Nanobody substitutions against ribonuclease VapC

The target is ribonuclease VapC from an unclassified Sulfurimonas.

Target sequence: MALLIDTCIIIDYLRGNSKIDLSKEEILINPVVELEILQGVRNKREQKDALRLMESFGHLEYSTQCFNLAKILILRYSLSHSLKLPDALIAASCLIYDLPLWTYNTKDFAYIEGMRIYQEGNDDGK

Starting nanobody, numbered sequentially along the chain: QVQLVESGGGLVQAEGSLRLSCLVSGDVRYVIFIGWYRQAPGKQREFVARIVFGDVINYADSVRGRFTISKDNSKKTLYLQMGSLQPEDTAVYYCRLDSLEDYWGQGTQVTVSS

A model of the two together, with the target as the first chain:
Amino acid sequence: MALLIDTCIIIDYLRGNSKIDLSKEEILINPVVELEILQGVRNKREQKDALRLMESFGHLEYSTQCFNLAKILILRYSLSHSLKLPDALIAASCLIYDLPLWTYNTKDFAYIEGMRIYQEGNDDGK
Amino acid sequence: QVQLVESGGGLVQAEGSLRLSCLVSGDVRYVIFIGWYRQAPGKQREFVARIVFGDVINYADSVRGRFTISKDNSKKTLYLQMGSLQPEDTAVYYCRLDSLEDYWGQGTQVTVSS
């Protein structure tokens, strides 16, 4: 199953706190997640590890269509739910590419209708 | 102000077909999606089908392959073509538009007899 993976999970993995099973799921990132990972590393060693790890992921393009939807999501949810720019950009990719999102921050996305949140060991999404 | 008016519901035999319409009026900018939801007696309202910004179409697993969602922007109308209908498809069907606010129609009853 293909899924978009959020920054928090990758950072946790790089620091030895979780394990991604690449043989079980097709892992995708968009440019927003990629840049957040690279901005979030603490030193050159983590930077090299992050770059190598992301070579094994699928990389989605970030289209004008995704940016336009992210704008609408911000208009819809920024004042009511404090939707932040990176999350809007990530959600837009999920909606446009019809992908579930794997994230620890489920409540940052769950209020967005149409978002599917991936659950480890349970792939029936919804 | 946006208004949604469903039509096309009714009584139909199992394995039959029905086409629902949703007329959209008002200024519809900044649309995230437009779609169909349904609520059977004693059950929670559930997703059926939607057209997301950029014309991406999603279906609930229970209707995939049997139902087809489409729209005609010149007529400001959303459609749901329902085929191979079963008694379990009996519900009130609602049109929903998610934009700067969340808009719902009043619903149209679909009853599938065995």
């Amino acid at each position: 199953m293909a899924l978009l993976i959020d920054t928090c999970i990758i950072i946790d993995y790089l620091r030895g706190n979780s394990k991604i099973d690449l043989s079980k799921e097709e892992i995708l990132i968009n440019p927003v997640v990629e840049l957040e990972i690279l901005q979030g590393v603490r030193n050159k060693r983590e930077q090299k590890d992050a770059l190598r790890l992301m070579e094994s992921f699928g990389h989605l393009e970030y289209s004008t269509q995704c940016f336009n939807l992210a704008k609408i999501l911000i208009l819809r949810y920024s004042l009511s739910h404090s939707l932040k720019l990176p999350d809007a950009l990530i959600a837009a990719s999920c909606l446009i590419y019809d992908l579930p999102l794997w994230t620890y921050n489920t409540k940052d996305f769950a209020y967005i209708e149409g978002m599917r949140i991936y659950q480890e060991g349970n792939d029936d999404g919804k | 102000q946006v208004q949604l008016v469903e039509s096309g519901g009714g009584l139909v035999q199992a394995e039959g077909s029905l086409r629902l319409s949703c007329l959209v009026s008002g200024d519809v900018r900044y649309v995230i999606f437009i779609g169909w939801y349904r609520q059977a007696p004693g059950k929670q309202r559930e997703f059926v089908a939607r057209i997301v910004f950029g014309d991406v179409i999603n279906y609930a697993d229970s209707v995939r392959g049997r139902f087809t969602i489409s729209k005609d922007n010149s007529k400001k109308t959303l459609y749901l073509q329902m085929g191979s209908l079963q008694p379990e498809d009996t519900a009130v069907y609602y049109c929903r538009l998610d934009s700067l606010e969340d808009y719902w129609g009043q619903g149209t009853q679909v009853t599938v007899s065995s």

All structures here, and all verdicts on whether binding rises, falls or holds, are computed rather than measured.

1. What does N58R in CDR2 do to the starting design? Prediction: Computed binding stays about level, so the start remains the template, the best design so far. Arginine replaces a hydrogen bond to target Asp98 with a salt bridge, and the binder's own Asp98 gains a hydrogen bond to target Tyr77. However, Arg58 also lies against target Arg116, whose like charge may cancel the benefit.

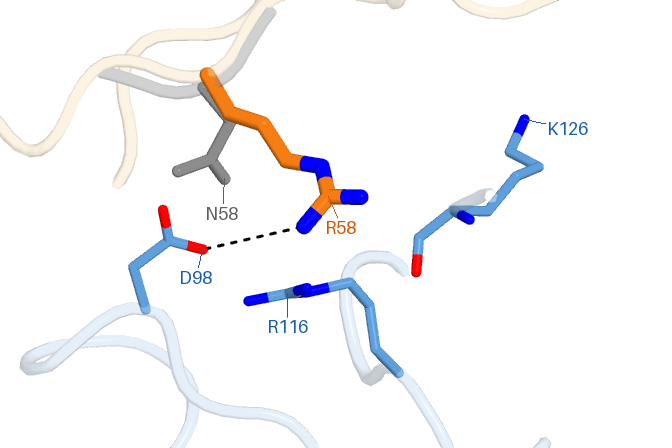
N58R near target Asp98, Arg116 and Lys126, with the old side chain gray, the new one orange and target residues blue. Dashes in these pictures mark polar contacts in a single prediction; the text follows the consensus of the predictions, so the two can differ.

2. How does F53Y in CDR2 fare? Prediction: Computed binding goes up, and this mutant becomes the template. Both rings rest on the target's helical Gln65, Asn68, Leu69 and Ile72, while binder Asn58 loses its hydrogen bond to target Asp98. A hydroxyl may suit this partly polar patch, though no new contact explains the gain.

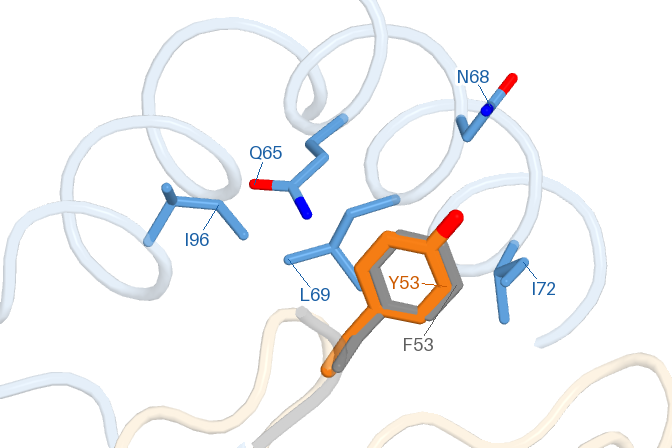
F53Y with target Gln65, Asn68, Leu69 and Ile72.

3. What comes of F33L in CDR1? Prediction: Computed binding barely moves, and the template stands. Leucine touches target Glu113 as phenylalanine does, suggesting that this contact needs no aromatic ring.

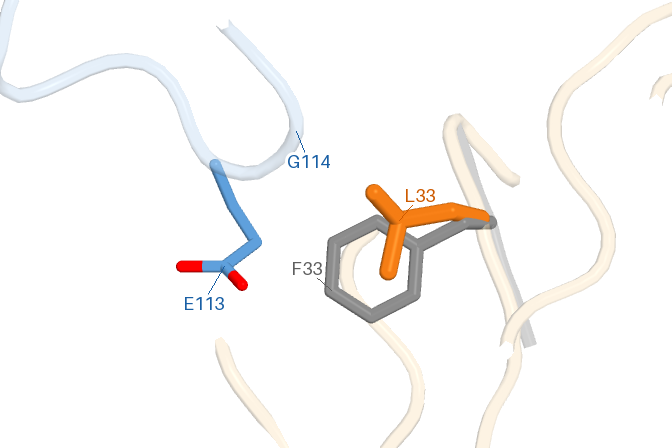
F33L beside target Glu113 and Gly114.

4. What about F33W in CDR1 with V56W in CDR2? Prediction: Computed binding goes down, and the pair is dropped. Trp33 adds a hydrogen bond to the backbone of target Glu113. Trp56 adds one to target Gln65 and keeps valine's contact with Ile96, but not with Asp98. Binder Arg50 loses its salt bridge to Glu113, so the bulky rings may disturb their neighbors.

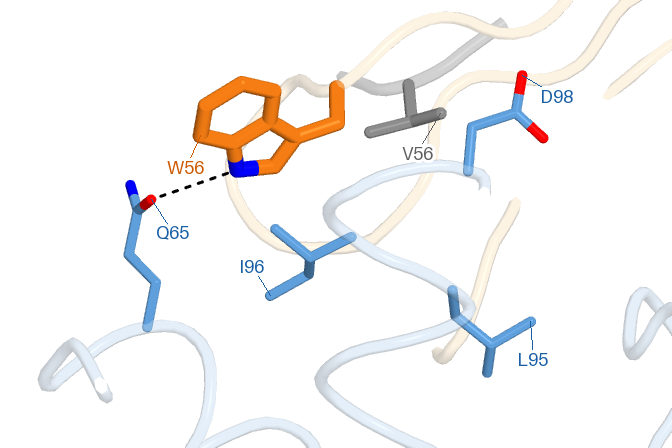
V56W with target Gln65, Leu95, Ile96 and Asp98.

5. What does N58R do alongside Tyr53? Prediction: The template stays, as computed binding is essentially unchanged. Asn58 now only grazes target Asp98, whereas arginine forms a salt bridge with it, again perhaps offset by the nearby positive charge of target Arg116.

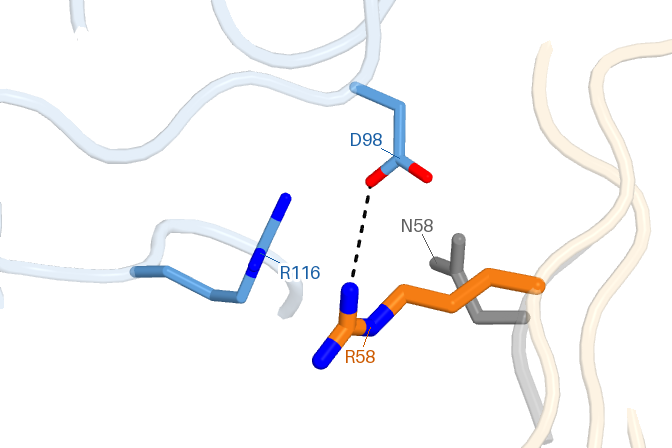
N58R with target Asp98 and Arg116.

6. And if N58R is joined by S99Q in CDR3? Prediction: This mutant lowers computed binding and is set aside. Arg58 meets target Asp98 and Arg116 as before, and Gln99 keeps serine's backbone hydrogen bond to target Arg76. Since N58R alone is neutral, glutamine is the likelier cause, although the contacts do not show why.

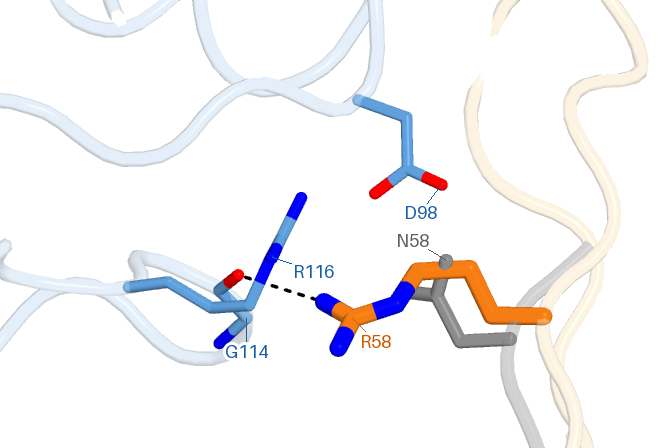
N58R near target Asp98, Gly114 and Arg116.

7. What happens with Y30N in CDR1, D55G and N58R in CDR2, and D98L in CDR3? Prediction: Computed binding goes up sharply, and all four enter the template. Asn30 keeps tyrosine's contact with target Ile72 but not Leu75, position 55 has no steady contact either way, and Arg58 pairs with target Asp98. Binder Leu98 gives up a salt bridge to target Arg76 and instead lies against Arg76 and Glu113, whose side-chain carbons can offer a nonpolar surface.

Elsewhere, binder Tyr37 and Arg50 lose their bonds to Glu113, and Ile32 leaves Arg76. Arg50 now hydrogen-bonds to the backbone of target Gly114, and binder Val52 reaches target Leu95. The interface seems to resettle, and no single substitution can be credited.

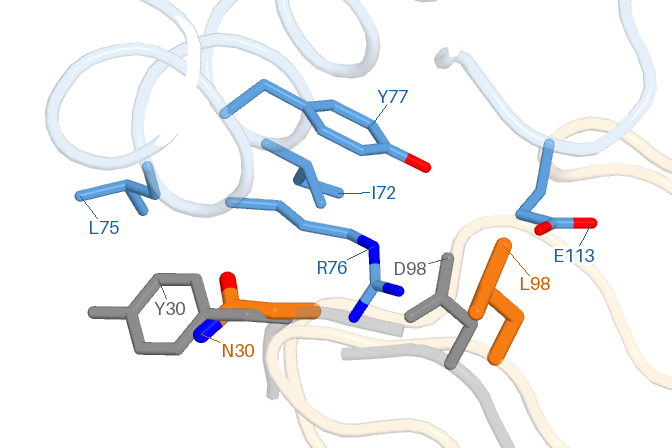
D98L and Y30N with target Ile72, Leu75, Arg76, Tyr77 and Glu113.

8. How do Y53H in CDR2 and S99T in CDR3 perform together? Prediction: Down goes computed binding, and neither is adopted. His53 hydrogen-bonds to target Gln65 and still touches Leu69, but loses Asn68 and Ile72. Thr99 retains the backbone bond to target Arg76. The smaller ring's reduced coverage of the helix may be the cost.

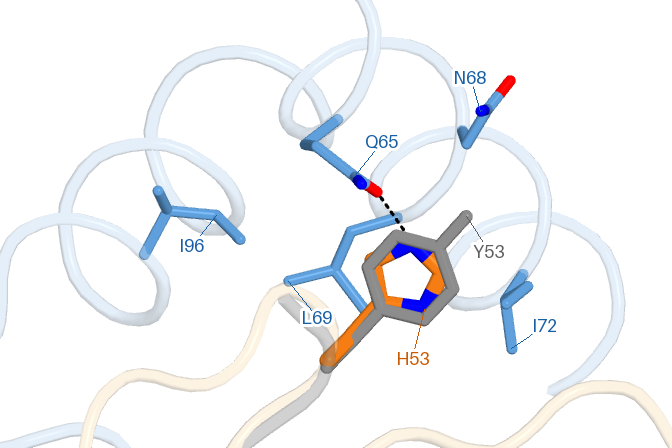
Y53H with target Gln65, Asn68, Leu69 and Ile72.

9. What does S99T do alone? Prediction: Computed binding holds steady, and the template keeps serine. The hydrogen bond to target Arg76 involves the backbone, so an extra methyl group plausibly matters little.

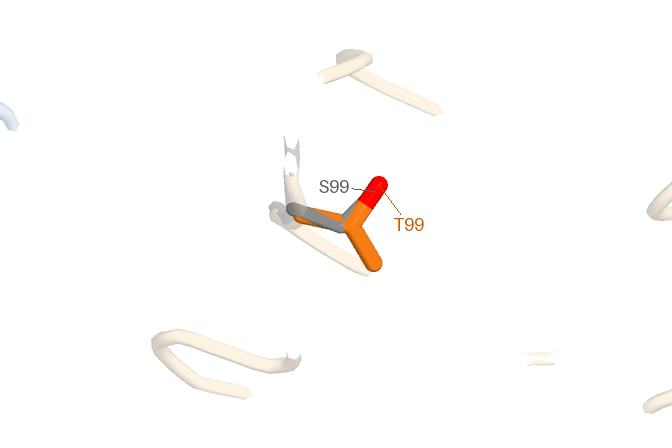
S99T, with no target residue close enough to be drawn.

10. What follows from G54Q and R58Q in CDR2, with S99W and E101Y in CDR3? Prediction: Computed binding goes down steeply, and the mutant is discarded. In the template, Arg58 pairs with target Asp98, Ser99 bonds to target Arg76, and Gly54 and Glu101 brush target Gln65 and Arg76, respectively. The mutant cannot be placed reliably on the target, so its contacts and the cause remain unknown.

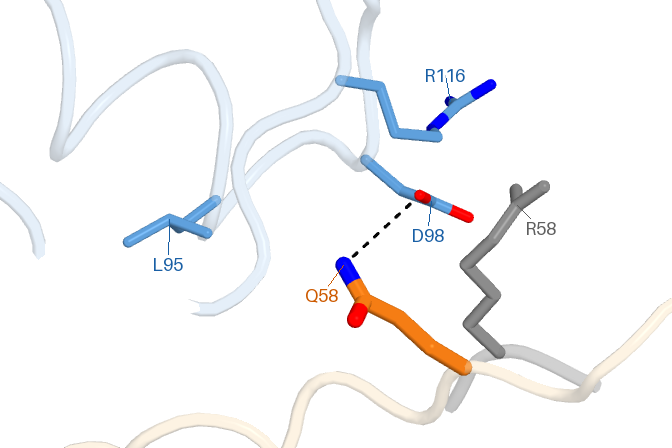
R58Q with target Leu95, Asp98 and Arg116.

11. What does Y53H do alone? Prediction: Tyrosine stays, because computed binding goes down. Of the target's Gln65, Asn68, Leu69 and Ile72, histidine keeps only Leu69. This supports the inference that position 53 needs a ring large enough to span the patch.

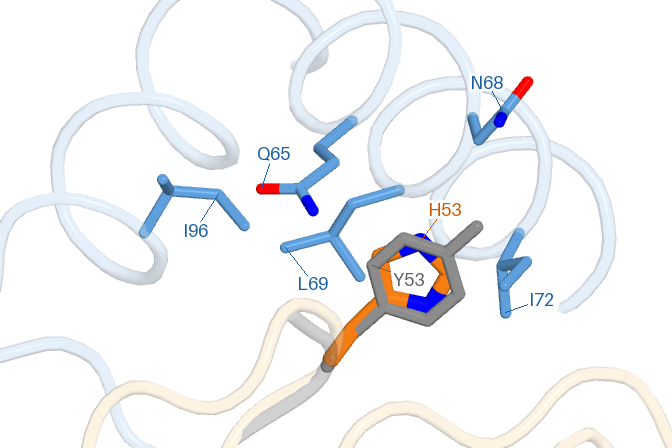
Y53H beside target Gln65, Asn68, Leu69 and Ile72.

12. How about R58N in CDR2 with S99D in CDR3? Prediction: A large fall in computed binding rules this mutant out. Asn58 trades the salt bridge with target Asp98 for a hydrogen bond, while Asp99 keeps the backbone bond to target Arg76. Binder Ile32 regains Arg76, but Arg50 no longer packs against target Gly114. Arginine at 58 may matter more in this template, or aspartate may suit 99 poorly; the pair cannot separate these possibilities.

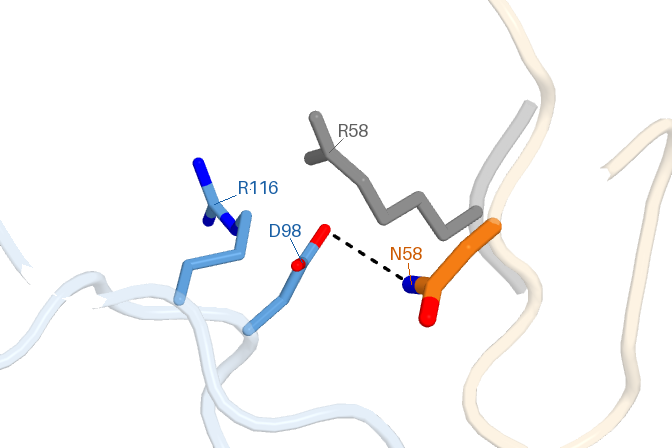
R58N with target Asp98 and Arg116.

13. What results from N30Y and I32F in CDR1, with Y53R and G54Y in CDR2? Prediction: Computed binding drops a long way, leaving the template in place. Tyr30 regains target Leu75, while Phe32 loses target Ile72 and reaches Leu95 and Glu113. Arg53 only skims target Leu69 and Ile96, and Tyr54 settles on Gln65, Asn68 and Ile96. Binder Arg50 loses its packing against target Gly114. Poorer coverage by residue 53 would fit the histidine result, but any of the four could contribute.

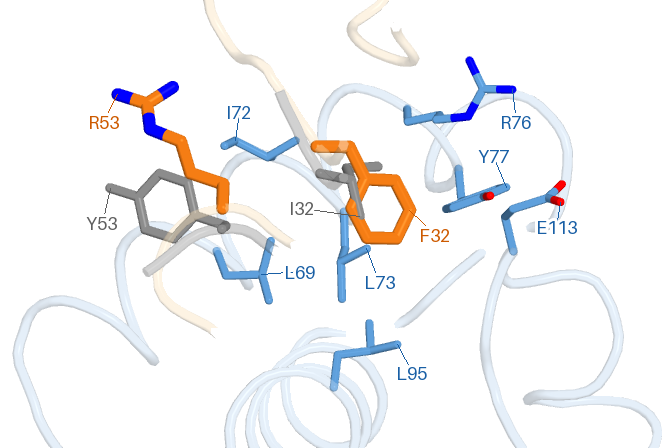
I32F and Y53R with target Leu69, Ile72, Leu73, Arg76, Leu95 and Glu113.

14. What of I32F in CDR1, Y53V in CDR2, and E101T and D102Y in CDR3? Prediction: Computed binding goes far down, and none is retained. In the template, Ile32 and Tyr53 both cover target Leu69 and Ile72, while Glu101 and Asp102 hardly reach target Arg76. Altering both helix contacts may be disruptive, but no dependable pose emerges to test that idea.

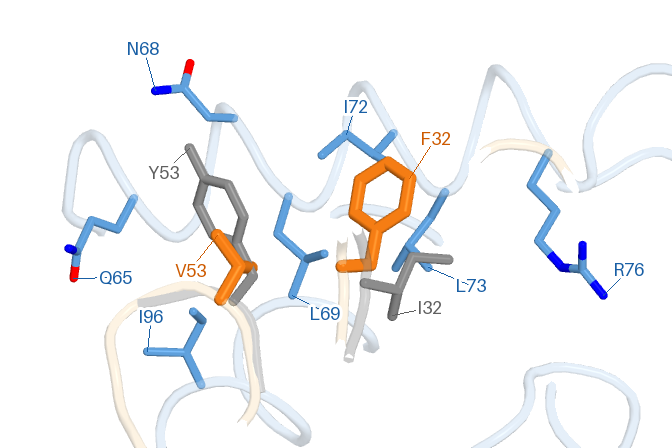
I32F and Y53V laid onto the template's pose, with target Gln65, Asn68, Leu69, Ile72, Leu73 and Arg76.

15. What is the effect of I57V in CDR2? Prediction: Computed binding is much the same, so isoleucine remains. Either residue makes only a glancing contact with target Asp98, and one carbon fewer probably goes unnoticed.

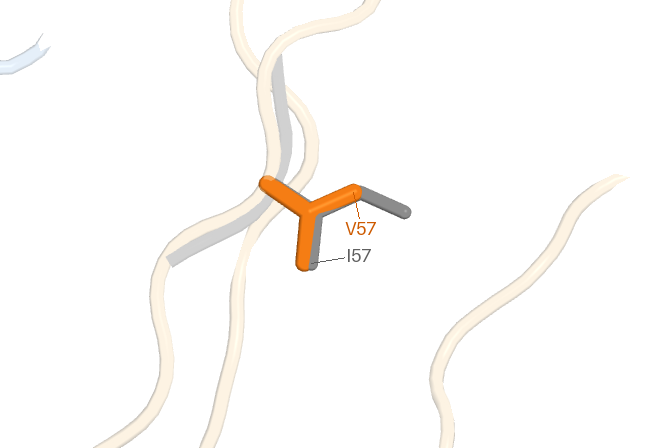
I57V, with no target residue near enough to be drawn.

16. What does D102Y in CDR3 do alone? Prediction: Computed binding goes down heavily, and aspartate stays. Both residues barely reach target Arg76, so direct contacts do not explain the loss. Aspartate might attract that arginine from a distance or support the loop's shape.

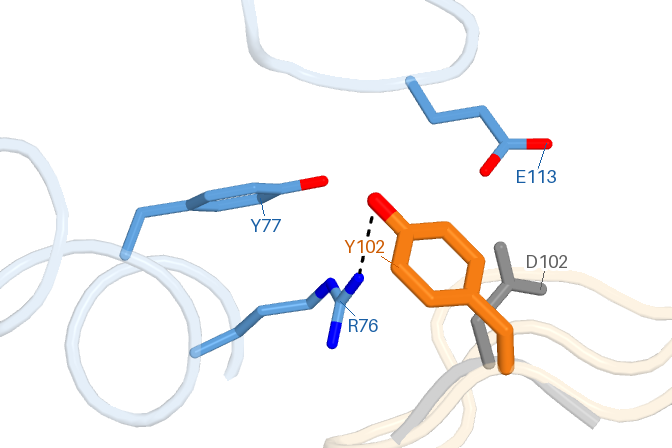
D102Y with target Arg76, Tyr77 and Glu113.

17. How does G54K in CDR2 turn out? Prediction: The mutant is passed over, with computed binding far lower. Like glycine, lysine only brushes target Gln65. Binder Ile32 picks up target Arg76, but Arg50 loses both its hydrogen bond and its packing with target Gly114. Glycine may permit a loop shape that larger residues disfavor, consistent with the losses in mutants carrying glutamine or tyrosine here.

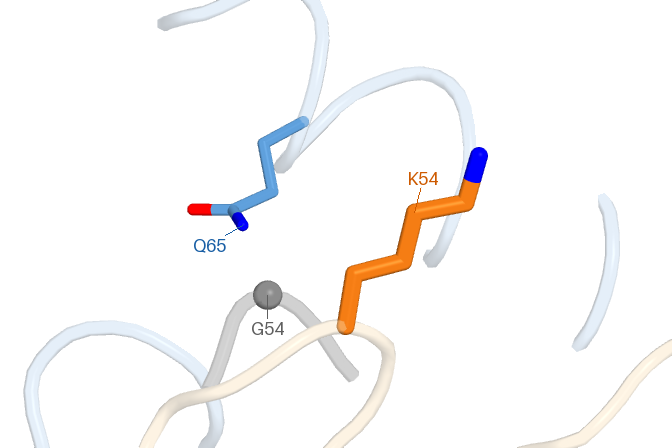
G54K near target Gln65.

18. What happens when V56T in CDR2 accompanies S99T in CDR3? Prediction: Computed binding goes up, and both join the template. Valine scarcely touches target Ile96, whereas the similarly sized threonine rests against it and hydrogen-bonds to its backbone. Thr99 keeps the backbone bond to target Arg76, which binder Ile32 also contacts again. S99T alone is neutral, so the hydroxyl at 56 probably supplies the gain.

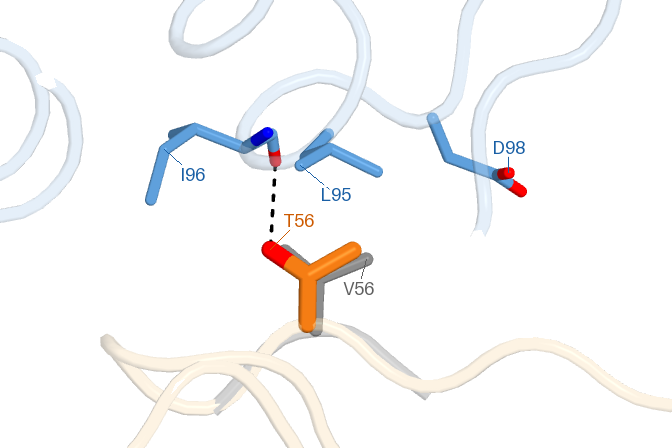
V56T with target Leu95, Ile96 and Asp98.

19. What does N30V in CDR1 bring? Prediction: Computed binding goes down sharply, so asparagine is kept. Both residues touch target Ile72, but binder Thr99 loses its backbone hydrogen bond to target Arg76. Branched valine may shift CDR1 and, indirectly, CDR3.

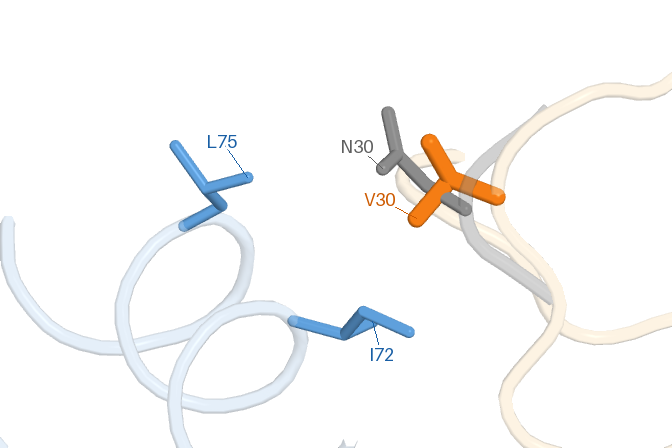
N30V with target Ile72 and Leu75.

The best design overall is mutant 18, carrying Y30N, F53Y, D55G, V56T, N58R, D98L and S99T. Its interface is modelled with confidence, and its computed binding is far above that of the start.

Final sequence: QVQLVESGGGLVQAEGSLRLSCLVSGDVRNVIFIGWYRQAPGKQREFVARIVYGGTIRYADSVRGRFTISKDNSKKTLYLQMGSLQPEDTAVYYCRLLTLEDYWGQGTQVTVSS

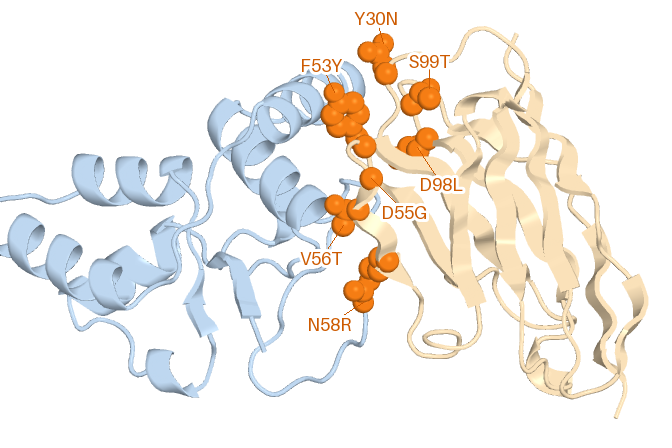
The final complex, with the target pale blue, the binder pale orange and side chains that differ from the start as orange spheres.

What does this target want from a binder? The predictions favor broad coverage of the helical face around target Leu69 and Ile72, supplied by nonpolar Ile32 and aromatic Tyr53, which finally also hydrogen-bonds to target Asn68. Asn30 sits alongside on Ile72. In CDR3, binder Leu98 and Leu100 lie against target Arg76, and a small serine or threonine at 99 accompanies a backbone bond to it.

On the adjoining surface, they favor a small hydroxyl-bearing residue at 56 for the backbone of target Ile96, with binder Val52 on target Leu95. Binder Arg50, Arg58 and Arg96 engage target Gly114, Asp98 and Glu113, respectively, although Arg58 brings no gain when added alone. Binder position 33 tolerates leucine, and 57 tolerates valine.

The predictions argue against histidine at binder position 53, valine at 30, and paired tryptophans at 33 and 56. They also favor keeping binder Gly54 and Asp102, whose replacement is costly even though they hardly touch the target.